User: How can an antibody hold a surface that mixes acidic and basic side chains with hydrophobic groups and exposed backbone? The site belongs to an RNA polymerase sigma factor 70 region 4 type 2 domain-containing protein from Candidatus Woesearchaeota archaeon.

Target: MMESESAKIISWFNGLSKEHKLQLVSYFIDELKRLHEVTEQEILGKKEAAIPAGIFDSDTLSSLEAIVKYLKETQKLRFAKIAKLLNRSSKTIWATYHNAVKKMPSSFGFVSSNILIPVSAFSNRSFSTLESLVGFIKDLDYSNHEVALMLRLDDSTIWTIYDRVKRKRGMKH

Starting antibody Fv: VH: QVQLVQSGAEVKKPGASVKVSCKAFGYIDLNQRTHWVRQAPGQGLEWVGWIPLATGDTNYAQKFQGRVTMTRDTSISTAYMELSRLRSDDTAVYYCARREFGERLREIWGQGTMVTVSS VL: DIQMTQSPSSVSASVGDRVTIACRASESVNDEVNWYQQRPGKAPQLLIYAADTLASGVPSRFSGSGSGTDFTLTINSLQPEDFATYYCQQYGYSPYTFGGGTKLEIK

The predicted pose of the binder on its target:
């Protein structure tokens, strides 16, 4: 079981001397930087960046506009970083952000949400931003009605979008 | 493979409260909801509500609204269901259930917790 | 609340038979219906979700159909392990109500 494996690793790590713990952690940080092109701050400072679904409870912003605005203003990310995370050009991210601010000048306030969506869910350009959003939530087996309420869309719209997602994935009956 | 283990059987008097736990062993997606379902002896299944461990934001069947409280502790992968102001017709086996990762869905159920409410 | 009316309440059948169980929702739930099997003394097990999709590990002799308000579970060529109680459940609208169950007994 995965939990049993993790528990063994943690127990082994906890038994190391301070010096060995520091050496091991330094080694893993360096390997992650090399293999995955991540910064030390990304490794040390944060959980995976995530989007609360509640930012989409509005008819003012497109899905991409909401994501970019949230990442820029609430999570304080640089445009270059947002572009990398979303697999989009920095020019597109900059323009998207400025359009979002025109439509909604105020920052997001407190955002209540049932769901935290990893930013990586939006990096596959084979899917639209809305397709990625609906696909992620529907994979958690929320009803069409529940997703429609979260996103301020019609039930039939959710069904249609998820049907497109399933076809793009090549899912069979 | 994920396993759900529930707390042991409880015997309560009317008016008391009960808190049932559901601990997940194995990898779980914290956004996935933990559902609570009950079954009175010799009767059918009744949905109580759900809670996602990531946010703790709940949805309860209206019948239980005001008497049920669902909580979680993500550090130990555990969901809780507390039912207050117990009545004799709350006597039931209480189950937790979750979905498992996969190309097709699989649902994992706890073993059930018998709660007996008797005067 | 959406009521799920399940019929029949019980059925007797022999190994090898084909059995069909019906479930009717009081309002449309589109395709958002689960089917469960429960053996005596055990937790329920998911058989079918989205009205017609087999859950992981479920034998192909089980199938589901329907949309809107009328749903069926069909078991082709009954096996000894199939004698159990079956429940439908809608999950289109909270609360996620179950049908009353169908007890499948050996003849």
């Amino acid at each position: 079981m995965m939990e049993s494996e993790s528990a063994k690793i943690i127990s082994w790590f906890n038994g190391l001397s301070k010096e060995h713990k520091l050496q091991l952690v330094s080694y893993f940080i360096d390997e992650l930087k090399r293999l995955h092109e991540v910064t030390e701050q990304e490794i040390l400072g944060k959980k995976e960046a995530a989007i609360p679904a509640g930012i989409f409870d509005s008819d003012t912003l497109s899905s991409l506009e909401a994501i970019v605005k949230y990442l820029k203003e609430t999570q304080k990310l640089r445009f270059a970083k947002i572009a990398k995370l979303l697999n989009r050009s920095s020019k597109t991210i900059w323009a998207t952000y400025h359009n979002a601010v025109k439509k909604m000048p105020s920052s997001f306030g407190f955002v209540s949400s049932n769901i935290l969506i990893p930013v990586s869910a939006f990096s596959n350009r084979s899917f639209s931003t809305l397709e990625s959003l609906v696909g992620f939530i529907k994979d958690l087996d929320y009803s069409n009605h529940e997703v429609a309420l979260m996103l301020r869309l019609d039930d039939s719209t959710i069904w249609t979008i998820y049907d497109r997602v399933k076809r793009k994935r090549g899912m069979k009956h | 493979q994920v396993q759900l283990v529930q707390s042991g059987a409880e015997v309560k008097k009317p008016g008391a409260s009960v808190k049932v736990s559901c601990k997940a062993f194995g990898y779980i997606d914290l956004n996935q909801r933990t559902h609570w379902v009950r079954q009175a002896p010799g009767q059918g299944l009744e949905w109580v509500g759900w809670i996602p461990l990531a946010t703790g934001d709940t949805n309860y069947a209206q019948k239980f609204q005001g008497r049920v409280t669902m909580t979680r502790d993500t550090s130990i992968s555990t969901a809780y269901m507390e039912l207050s102001r117990l009545r004799s017709d709350d006597t039931a086996v209480y189950y937790c259930a979750r979905r498992e990762f996969g190309e097709r869905l699989r649902e994992i159920w706890g073993q059930g917790t018998m709660v007996t409410v008797s005067s | 609340d959406i009521q799920m009316t399940q019929s029949p309440s019980s059925v007797s059948a022999s190994v090898g038979d084909r059995v069909t169980i019906a479930c009717r929702a009081s309002e449309s739930v589109n395709d958002e219906v689960n089917w469960y099997q429960q053996r005596p003394g055990k937790a329920p097990q998911l058989l079918i979700y989205a009205a017609d999709t087999l859950a992981s590990g479920v034998p192909s002799r089980f199938s589901g159909s329907g949309s809107g308000t009328d749903f069926t579970l069909t078991i082709n060529s009954l096996q000894p392990e199939d004698f159990a109680t079956y429940y439908c459940q809608q999950y289109g609208y909270s609360p996620y109500t179950f049908g009353g169950g169908t007890k499948l007994e050996i003849k």

Expert: Burying polar groups strips away their water, so the binder has to offer compensating partners while also fitting the hydrophobic surface. All structures and effects here come from comparing computed complexes, not from measurement. Numbering is sequential along each chain, and each mutant is compared with the parent, the best design so far.

User: Is VL Y96H expected to enhance or reduce affinity?

Expert: It is expected to do neither, so the parent stays. VL Tyr96 hydrogen-bonds to target Glu146, whereas histidine finds no lasting partner. The pose shifts, losing some contacts and gaining others, including a hydrogen bond from VH His35 to target Asp141, which may compensate.

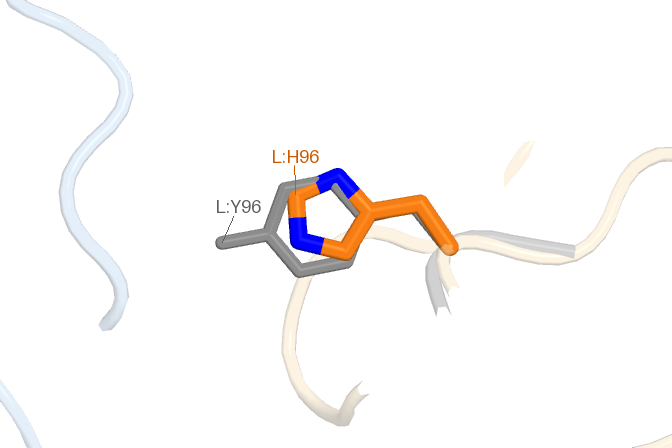
VL Y96H, with the old side chain gray and the new one orange; target residues, blue in close-ups, are too distant to appear here. Here and below, any dashes link polar atoms that lie close in one sampled model; the discussion ignores those that don't recur across predictions.

User: Claim: the VH N31I mutant and the parent bind about equally. True or false?

Expert: False; the mutant is predicted to bind worse. In CDR-H1, Asn31 lies against target Ile115, Leu116 and Leu140 and hydrogen-bonds to the Leu116 backbone. An isoleucine side chain cannot make that bond, a plausible cause, although the mutant has no reliable pose.

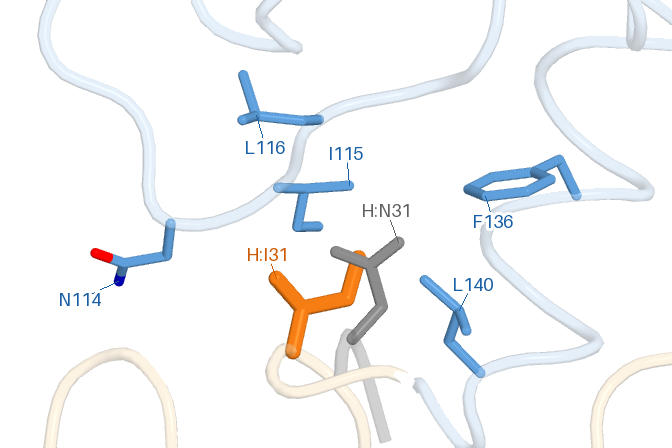
VH N31I beside target Ile115, Leu116 and Leu140.

User: Is VH T55S likely to make the binder stickier?

Expert: No, it is predicted to be less sticky. Thr55 in CDR-H2 touches target Ser113 and Asn114 and hydrogen-bonds to the latter's backbone. Serine keeps the hydroxyl, so the missing methyl may matter, but its placement is uncertain.

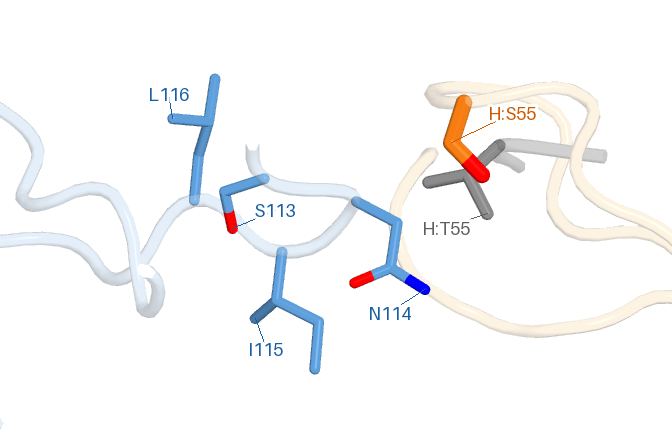
VH T55S beside target Ser113 and Asn114.

User: In what direction, if any, would VL E32L move binding?

Expert: Sharply downward, by prediction. Glu32 in CDR-L1 forms a salt bridge with target Lys138, rests against Ser143 and Asn144, and hydrogen-bonds to the Asn144 backbone. No dependable complex emerges with leucine, probably because it supplies neither charge nor a side-chain acceptor.

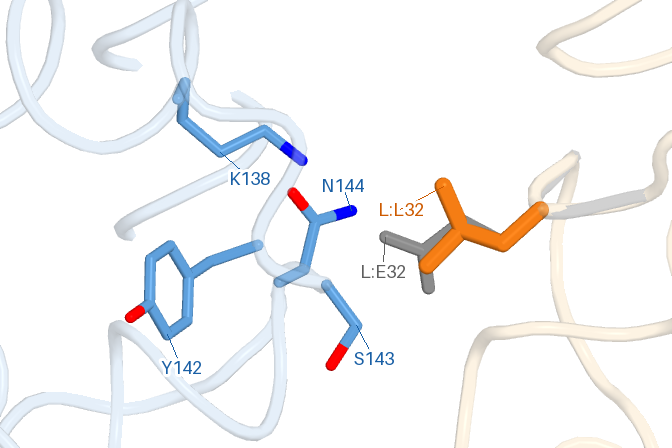
VL E32L with target Lys138, Ser143 and Asn144.

User: Is VL Y93V expected to be affinity-enhancing or affinity-reducing?

Expert: Expected to be strongly reducing. Tyr93 in CDR-L3 leans on target His145 and hydrogen-bonds to Asp155. Valine lacks both the reach and the hydroxyl, which may explain the loss, though its own contacts are unresolved.

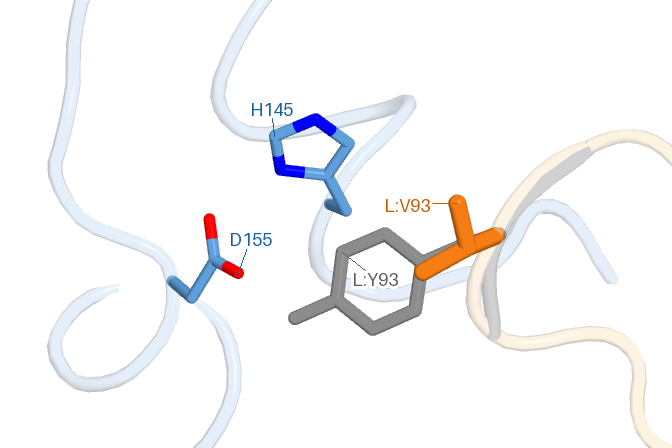
VL Y93V with target His145 and Asp155.

User: True or false: VH N31D leaves binding about equal to the parent's.

Expert: False; predicted binding is far worse, with no trustworthy pose. Aspartate resembles asparagine in shape but loses the amide donor, a possible partner for the target Leu116 backbone. A charge beside target Ile115 and Leu140 is probably costly too.

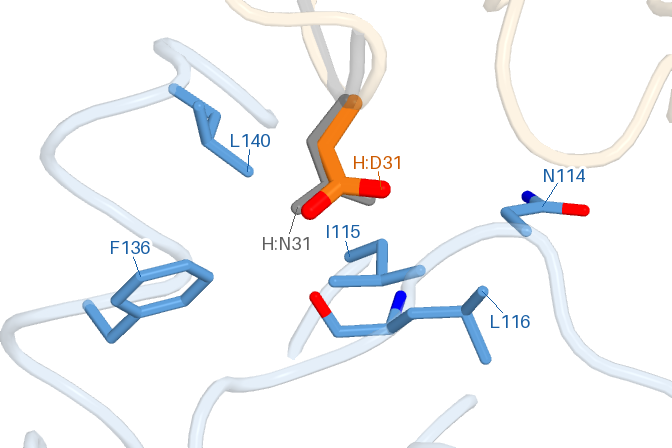
VH N31D beside target Ile115, Leu116 and Leu140.

User: Would VH R99H make the binder stickier?

Expert: No, modelled binding is about unchanged, and the starting design remains the parent. Arg99 in CDR-H3 forms a salt bridge with target Asp141. Histidine stays against that aspartate and hydrogen-bonds to it, apparently an adequate substitute.

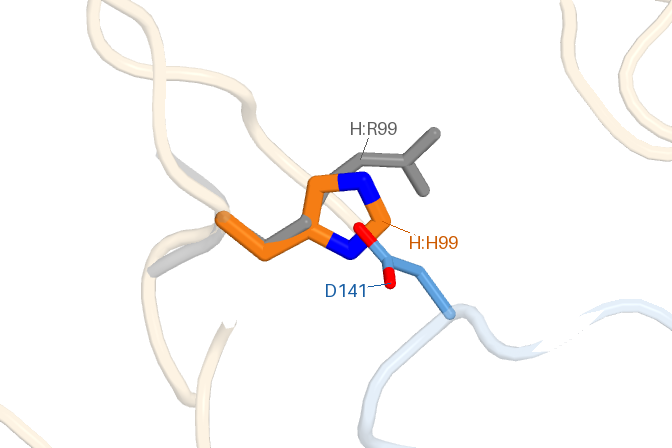
VH R99H with target Asp141.

User: Which way, if any, would VL T53D move binding?

Expert: Upward, in the prediction, and this mutant becomes the parent. Thr53 in CDR-L2 has no stable target contact, while aspartate pairs with target Lys172. That charge match plausibly helps, as may a new contact between VH Phe101 and target Asp139.

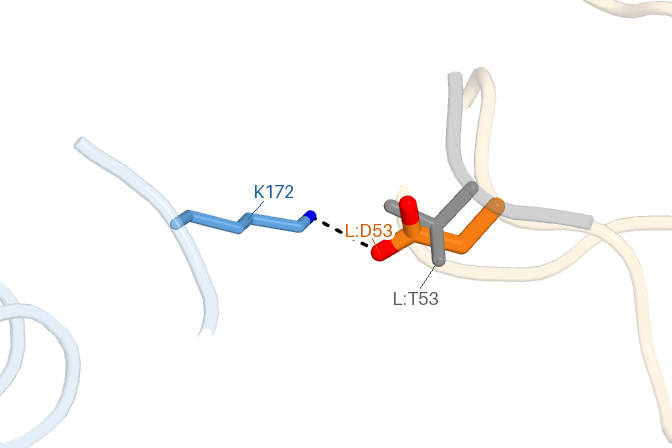
VL T53D with target Lys172.

User: Should VH N31Q enhance or reduce affinity?

Expert: It is expected to enhance it greatly, and it joins VL T53D in the parent. Glutamine keeps the hydrogen bond to the target Leu116 backbone and sits against Leu116 and Leu140, though no longer Ile115. VH Gln32 gains a hydrogen bond to the target Asp139 backbone, while VH Asp57 loses its packing against target Asn114. The extra methylene may let the loop settle better without giving up the amide.

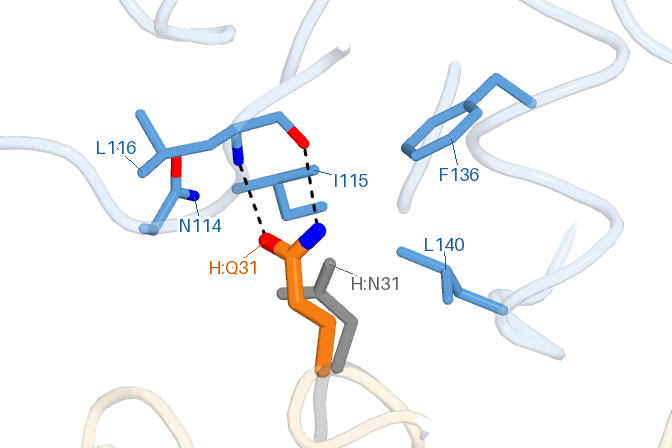
VH N31Q beside target Ile115, Leu116 and Leu140.

User: Claim: the VL Y93G mutant binds about as well as this parent. True or false?

Expert: False; it is computed to bind far worse. Glycine gives up tyrosine's contacts with target His145 and Asp155, and neighbouring VL Gly92 loses its backbone hydrogen bond to target Ser143, perhaps because the loop loosens. A new salt bridge from VL Asp31 to target Lys166 does not appear to compensate.

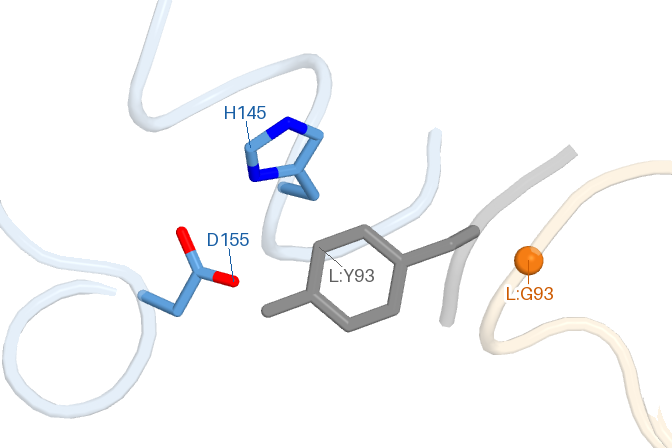
VL Y93G with target His145 and Asp155.

User: Is VH Q32Y likely to give a stickier binder?

Expert: No, predicted binding stays about level, so glutamine is kept. Both residues hydrogen-bond to the target Asp139 backbone and touch Leu140. Tyrosine also presses against Asp139, with no evident benefit.

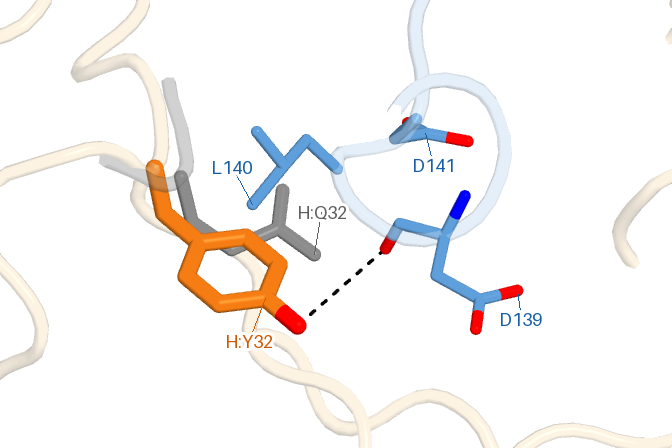
VH Q32Y with target Asp139, Leu140 and Asp141.

User: In what direction, if any, would VL N30I shift binding?

Expert: Upward, as modelled, and the mutation is carried forward. Asn30 in CDR-L1 has no persistent partner, whereas isoleucine nestles against target Asp155 and Trp159. Covering the tryptophan ring with a hydrophobic side chain probably helps. Elsewhere, VL Asp31 meets target Trp159, VH His35 hydrogen-bonds to target Asp141, and the salt bridge from VL Asp53 to target Lys172 appears again. VL Tyr96 loses its hydrogen bond to target Glu146.

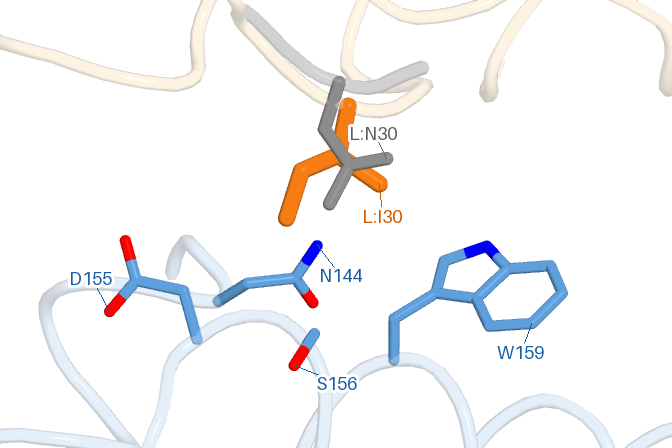
VL N30I with target Asp155 and Trp159.

User: In this parent, is VL Y96H expected to enhance or reduce affinity?

Expert: Again it is expected to do neither, and tyrosine stays. Here this CDR-L3 tyrosine only grazes target Glu146 and histidine makes no sustained contact, so there seems little to lose.

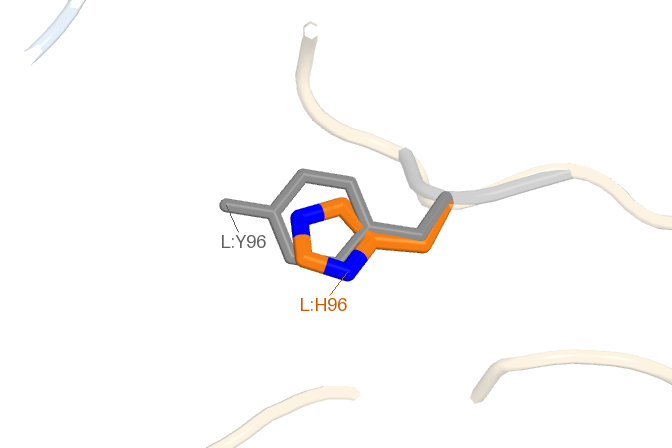
VL Y96H, with no target residue near enough to draw.

User: True or false: the VH R99D mutant and the parent bind about equally.

Expert: False; the mutant is predicted to bind far worse. The salt bridge to target Asp141 gives way to adjacent negative charges, and VH His35 loses its bond to that residue, although VL Tyr96 regains its bond to target Glu146. Since histidine is tolerated here in the starting design, repulsion is a likelier cause than the missing arginine alone.

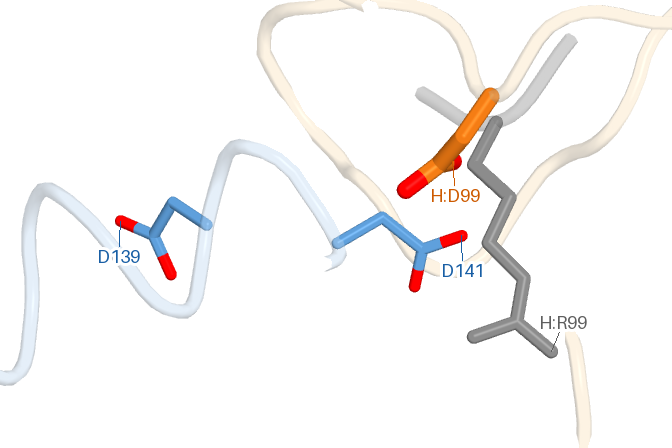
VH R99D with target Asp139 and Asp141.

User: Is VH Q31L likely to make the binder stickier?

Expert: No, it is expected to be much less sticky. Leucine fits against target Phe136 and Leu140 but forfeits glutamine's hydrogen bond to the Leu116 backbone. VL Asp53 also loses its bridge to target Lys172, while VH Asp57 and VL Tyr96 gain contacts with target Asn114 and Glu146, respectively. As with isoleucine, hydrophobic bulk seems unable to replace the amide.

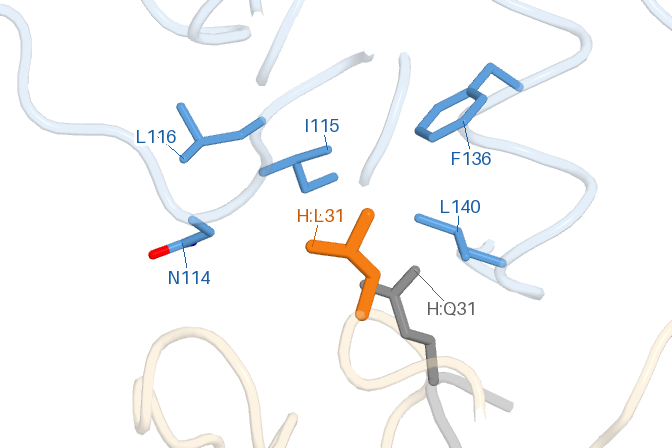
VH Q31L beside target Leu116, Phe136 and Leu140.

User: Which design ranks highest overall?

Expert: The one carrying VH N31Q and VL N30I/T53D. It is predicted to bind far better than the start, with a confidently modelled interface.

Its sequence: VH: QVQLVQSGAEVKKPGASVKVSCKAFGYIDLQQRTHWVRQAPGQGLEWVGWIPLATGDTNYAQKFQGRVTMTRDTSISTAYMELSRLRSDDTAVYYCARREFGERLREIWGQGTMVTVSS VL: DIQMTQSPSSVSASVGDRVTIACRASESVIDEVNWYQQRPGKAPQLLIYAADDLASGVPSRFSGSGSGTDFTLTINSLQPEDFATYYCQQYGYSPYTFGGGTKLEIK

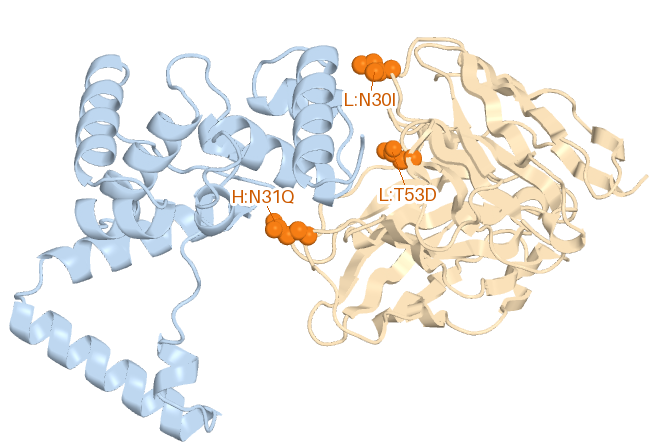
The final complex, with the target pale blue, the binder pale orange and side chains that differ from the start as orange spheres.

User: What does this target want from a binder?

Expert: The predictions favor a neutral amide at VH 31, preferably glutamine, for the target Leu116 backbone. They favor glutamate at VL 32 for target Lys138 and Asn144, and tyrosine at VL 93 for target His145 and Asp155. Target Asp141 suits a hydrogen-bond donor at VH 99, either arginine or histidine. Around these, they prefer hydrophobic isoleucine at VL 30 against target Trp159, aspartate at VL 53 near target Lys172, and threonine over serine at VH 55. VH Arg33 pairs with target Glu146, though no mutant tests its importance.

VH 32 tolerates tyrosine and VL 96 histidine, without predicted gain. The predictions argue against hydrophobic or acidic replacements at VH 31, an acid at VH 99, leucine at VL 32, and small side chains at VL 93.